Designing a minibinder against an Actinomycetes HAD family hydrolase

This site on a HAD family hydrolase from Actinomycetes mixes leucines and aromatic rings with histidines and charged residues. A binder must cover the greasy parts without stranding polar groups away from water. All structures and binding effects described here are computed, not measured.

Target: MAENRAVFFDIGDTLASPVFEAGLVARLAVYPFVPDVMARLRAAGGDDVELAVGLISNTGHATAAMMNDLLSESGLQALVDTDLCLFSSVEGLDKSQPAFFELARDRADVSAASCVFVGEDAAERAIAASVGFRVSPHPLHVLHLVETERSTNPHV

Starting 71-residue binder: MSDKELVDKIFEIADKIFDALKDPNASNEEIEKLLEEFRRLLSSLTGIDPETLDIITMMYAFLVRKVDERR

The binder presents helices 1 and 3. Each step modifies the parent sequence, the best design so far, and is compared with it.

1. In the V7Q/F62M variant, the predicted interaction is greatly weakened. In the parent sequence, V7 on helix 1 rests against target H144, and F62 on helix 3 against target Y31, F33 and H138. The variant cannot be placed reliably, so either added polarity or the missing ring could be responsible.

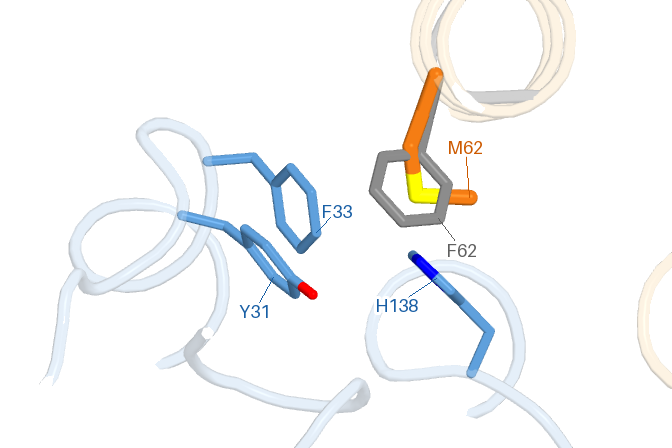
F62M near target Y31, F33 and H138, overlaid on the earlier pose, with the old side chain gray, the new orange and target residues blue. Only one of the repeated predictions is pictured each time, with dashes for its possible hydrogen bonds; a bond that most other predictions lack is treated as absent in the text.

2. In silico, D15Q/D19S should sharply lower affinity. On helix 1, D15 lies against target P137, while D19 grazes target E120. Both swaps remove negative charge, but with no dependable pose, contacts cannot explain the loss.

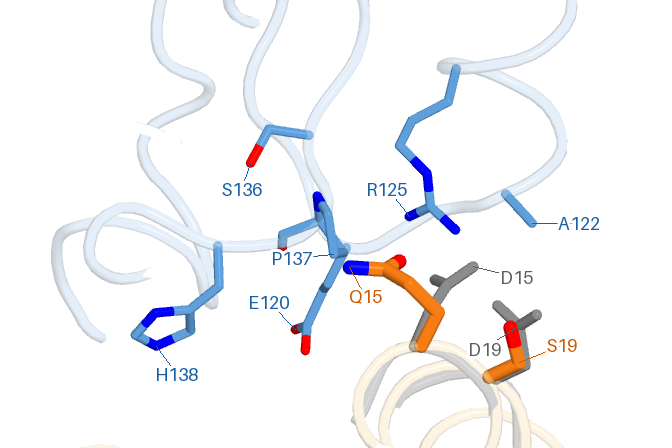
D15Q/D19S overlaid on the earlier pose, near target E120, P137 and H138.

3. When introduced into this binder, F11I is predicted to impair binding. F11 on helix 1 meets target H141 and H144. The variant's pose is uncertain, but branched isoleucine plausibly covers these histidines less well than a flat ring.

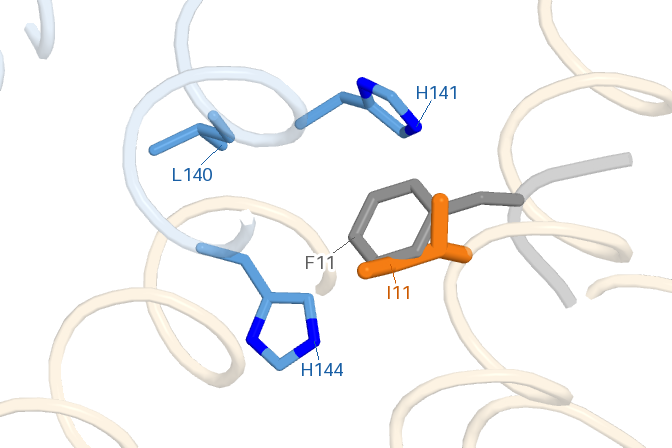
F11I beside target L140, H141 and H144.

4. Modeling suggests that, upon V7S/T52S, the binder loses affinity. V7 contacts target H144, which T52 on helix 3 only brushes. Serines offer less nonpolar surface, a possible cause, though no trustworthy pose emerges.

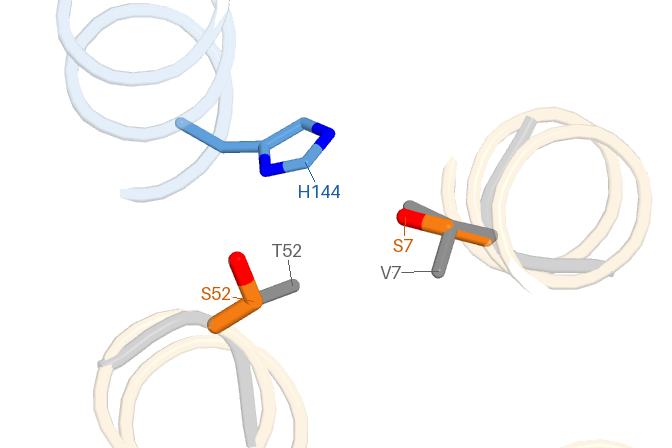
V7S/T52S overlaid on the earlier pose, beside target H144.

5. Bearing V7L, the binder is expected to bind less strongly. Again its placement is unresolved. Leucine keeps the hydrophobic character, so valine's fit against target H144 may depend on its compact shape.

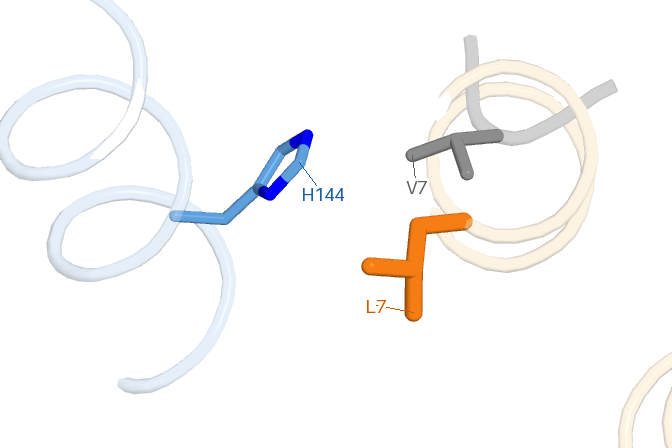
V7L beside target H144.

6. In the F11Y/K66M variant, the modeled interaction is much weaker. One swap adds a hydroxyl to the ring touching target H141 and H144; the other removes a helix 3 charge at the edge of target Y31. Without a reliable pose, neither can be singled out.

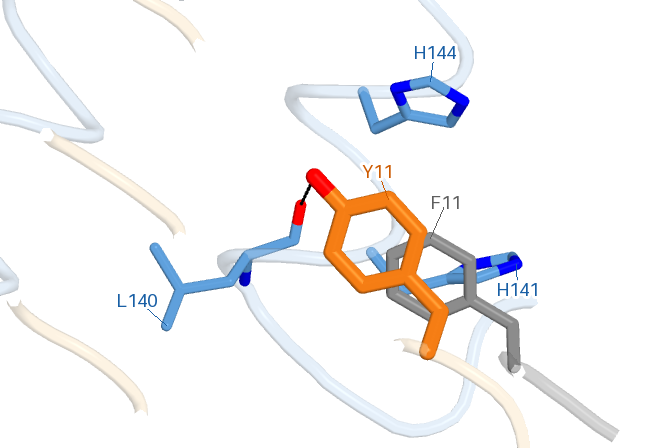
F11Y beside target L140, H141 and H144.

7. In silico, R65L/K66R should raise affinity substantially. Position 65 on helix 3 makes no lasting target contact before or after, and R66 skims target Y31 just as lysine does. Elsewhere, binder T52 settles against target H144. These contacts hardly explain so large a gain. Both swaps enter the parent sequence.

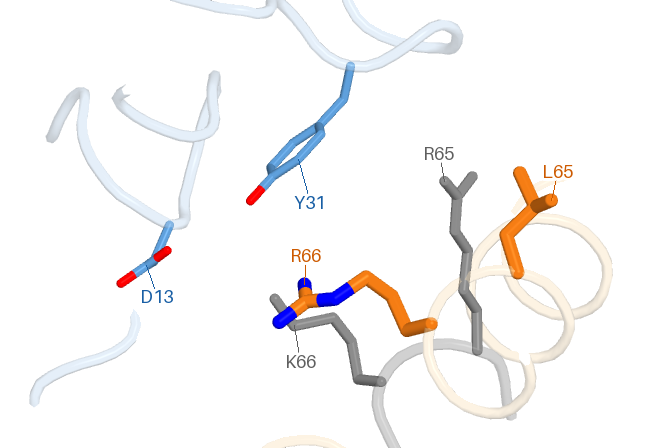
R65L/K66R near target D13 and Y31.

8. When introduced together, E51M/I55V are predicted to impair binding severely. On helix 3, M51 keeps the backbone hydrogen bond to target R40 and adds contact with target E147. V55 retains target L140 and L143 but loses H144. Shortening this central side chain may cost more than methionine adds.

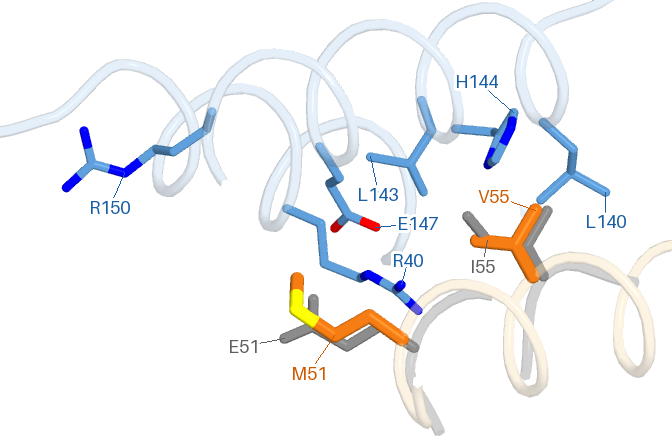
E51M/I55V among target R40, L140, L143, H144 and E147.

9. Modeling suggests that, upon F62H, the binder gains affinity. Histidine sits against target Y31 and F33, as phenylalanine does. One turn away, binder R66 now hydrogen-bonds to the backbone of target D13 and forms a salt bridge with target E120. A smaller, polar ring may preserve aromatic packing while letting the arginine reach these partners. H62 is carried forward.

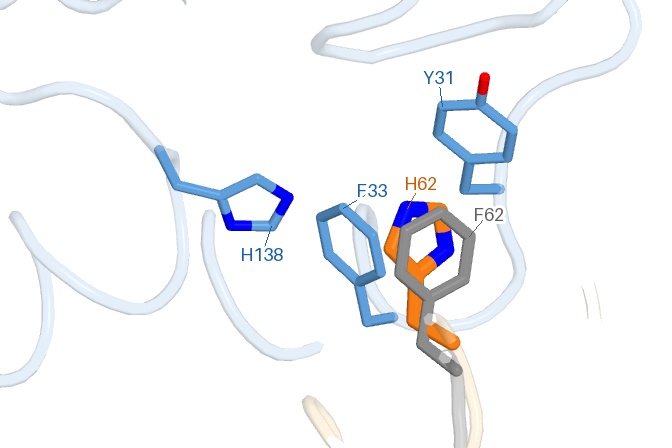
F62H beside target Y31, F33 and H138.

10. Bearing E51L/L65Y, the binder is expected to bind with roughly unchanged strength. L51 keeps the hydrogen bond to target R40, which uses the backbone and needs no glutamate. Y65 adds contact with target Y31, without net benefit for the pair. The parent sequence stays.

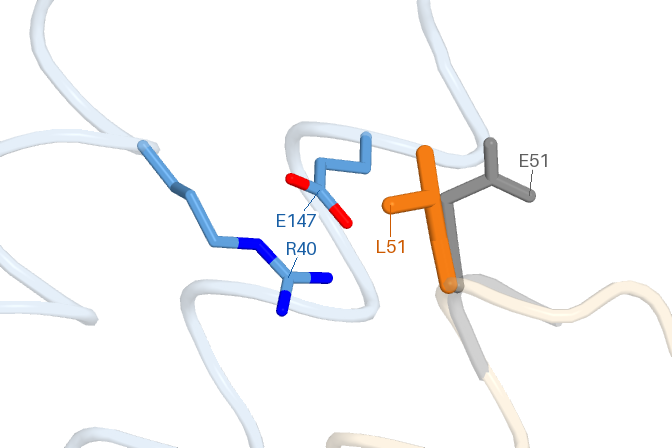
E51L near target R40 and E147.

11. In the F18Y/I55V variant, the computed interaction is greatly weakened. F18 on helix 1 touches target E120 and H138; tyrosine keeps H138 and hydrogen-bonds to it, but leaves E120. V55 gives up target R40 and H144. The binder shifts, and its R66 loses both polar links. One new hydrogen bond apparently cannot offset these losses.

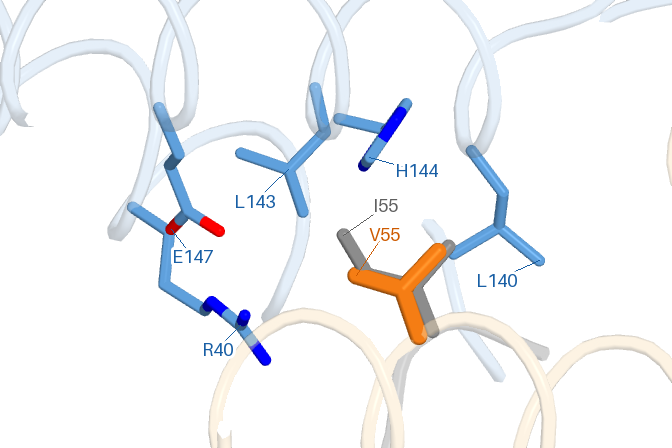
I55V among target R40, L140, L143, H144 and E147.

12. In silico, F11S/T52S should lower affinity steeply. F11 covers target H141 and H144, and T52 also meets H144. Neither serine holds a target contact, and the binder adopts another pose, suggesting that this histidine patch needs more nonpolar bulk.

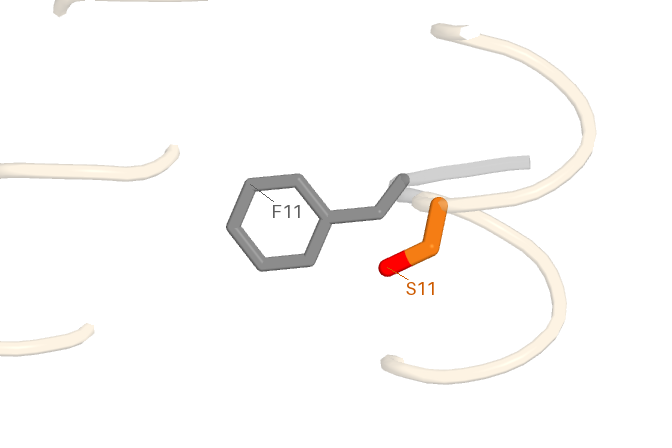
F11S, with the old binder overlaid on the new pose and no target residue near enough to draw.

13. When introduced together, E51A/I55H are predicted to impair binding heavily. The binder docks differently, losing E51's backbone bond to target R40 and I55's contacts with target R40, L140, L143 and H144. Since methionine and leucine keep that backbone bond, a polar ring facing the target leucines is the likelier cause, though alanine may contribute.

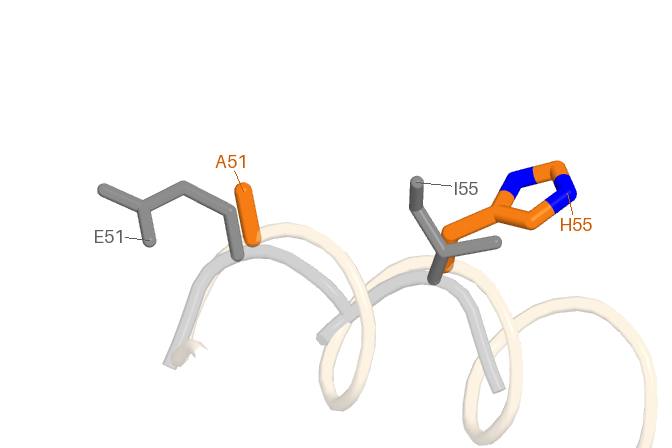
E51A/I55H, with the old binder overlaid on the new pose and no target residue near enough to draw.

14. Modeling suggests that, upon M58Q/H62Q, the binder loses much of its affinity. On helix 3, Q58 still meets target L140, but brings an amide to a greasy partner. Q62 keeps target F33 and loses Y31. Binder V7 and T52 leave target H144, and a new salt bridge from binder D19 to target R125 apparently cannot compensate.

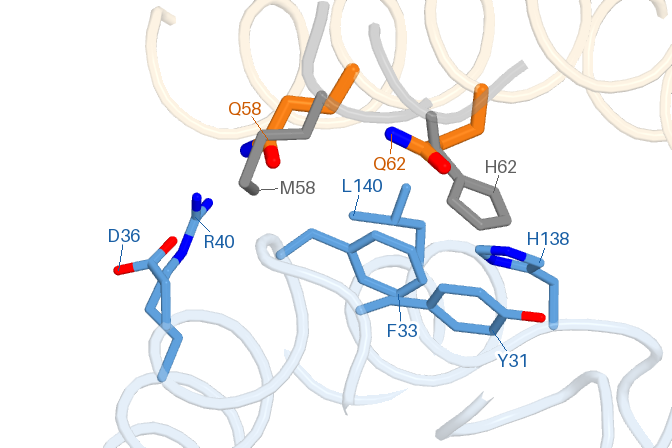
M58Q/H62Q near target Y31, F33, H138 and L140.

15. Bearing F18T/R66E, the binder is expected to bind far less strongly. The pose changes: T18 lacks phenylalanine's contacts with target E120 and H138, and E66 lacks arginine's links to target D13 and E120. Glutamate plausibly repels this acidic region, although threonine's small size may also matter.

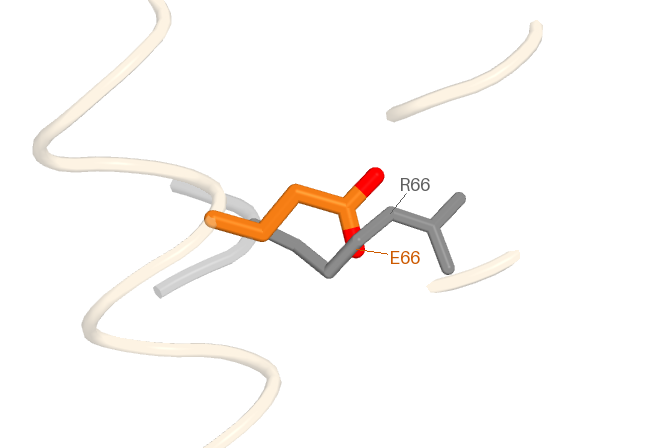
R66E, with the old binder overlaid on the new pose and no target residue near enough to draw.

16. In the F18L/V67I variant, the predicted interaction is strengthened. L18 keeps target H138 while releasing E120. Position 67 on helix 3 has no persistent target contact with either side chain. Binder L65 now nestles against target Y31 and P32, so the pair may let the helices seat more closely. Both swaps are kept.

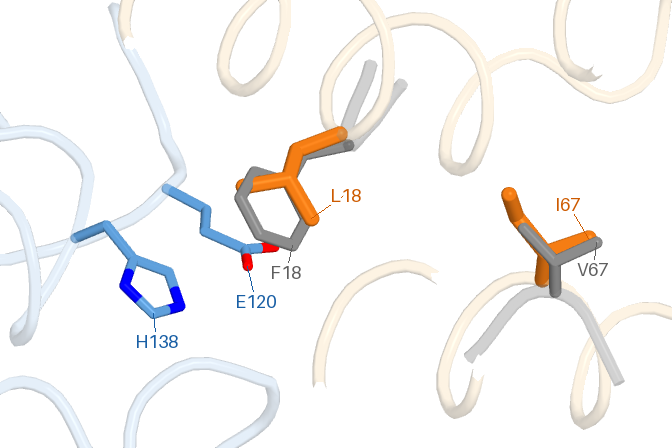
F18L/V67I near target E120 and H138.

The best design overall carries F18L/F62H/R65L/K66R/V67I. It has a confidently modeled interface and is predicted to bind far better than the starting binder.

Final sequence: MSDKELVDKIFEIADKILDALKDPNASNEEIEKLLEEFRRLLSSLTGIDPETLDIITMMYAHLVLRIDERR

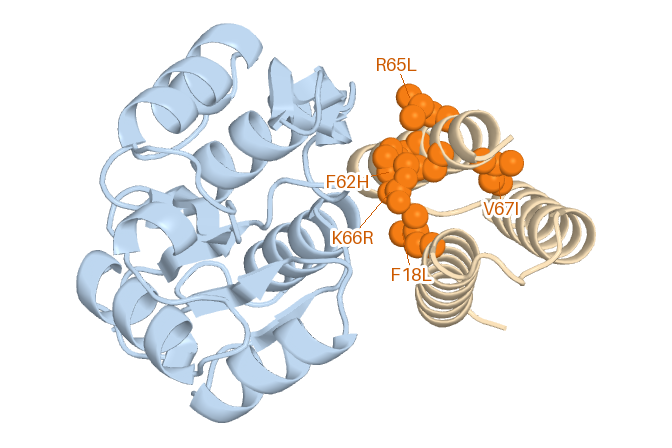
The final complex, with the target pale blue, the binder pale orange and side chains that differ from the start as orange spheres.

The predictions favor a nonpolar core: binder I55, M58 and M59 around target L140, with compact V7, aromatic F11 and T52 at target H144. They also favor leucine at binder 18 against target H138, a small polar ring at 62 beside target Y31 and F33, and a hydrophobe at 65 by target Y31 and P32.

Polar links frame this core. Binder R66 engages target E120 and the D13 backbone, while binder K22 bonds to the E120 backbone. Target R40 pairs with binder D54 and the backbone of E51, whose side chain seems less important.

The predictions disfavor replacing V7 or F11, shortening I55, putting polar side chains at 55 or 58, placing an acid at 66, and changing D15 and D19 together. Only the effects of V7L, F11I and F62H are isolated; the other preferences rest on paired swaps or modeled contacts and are less certain.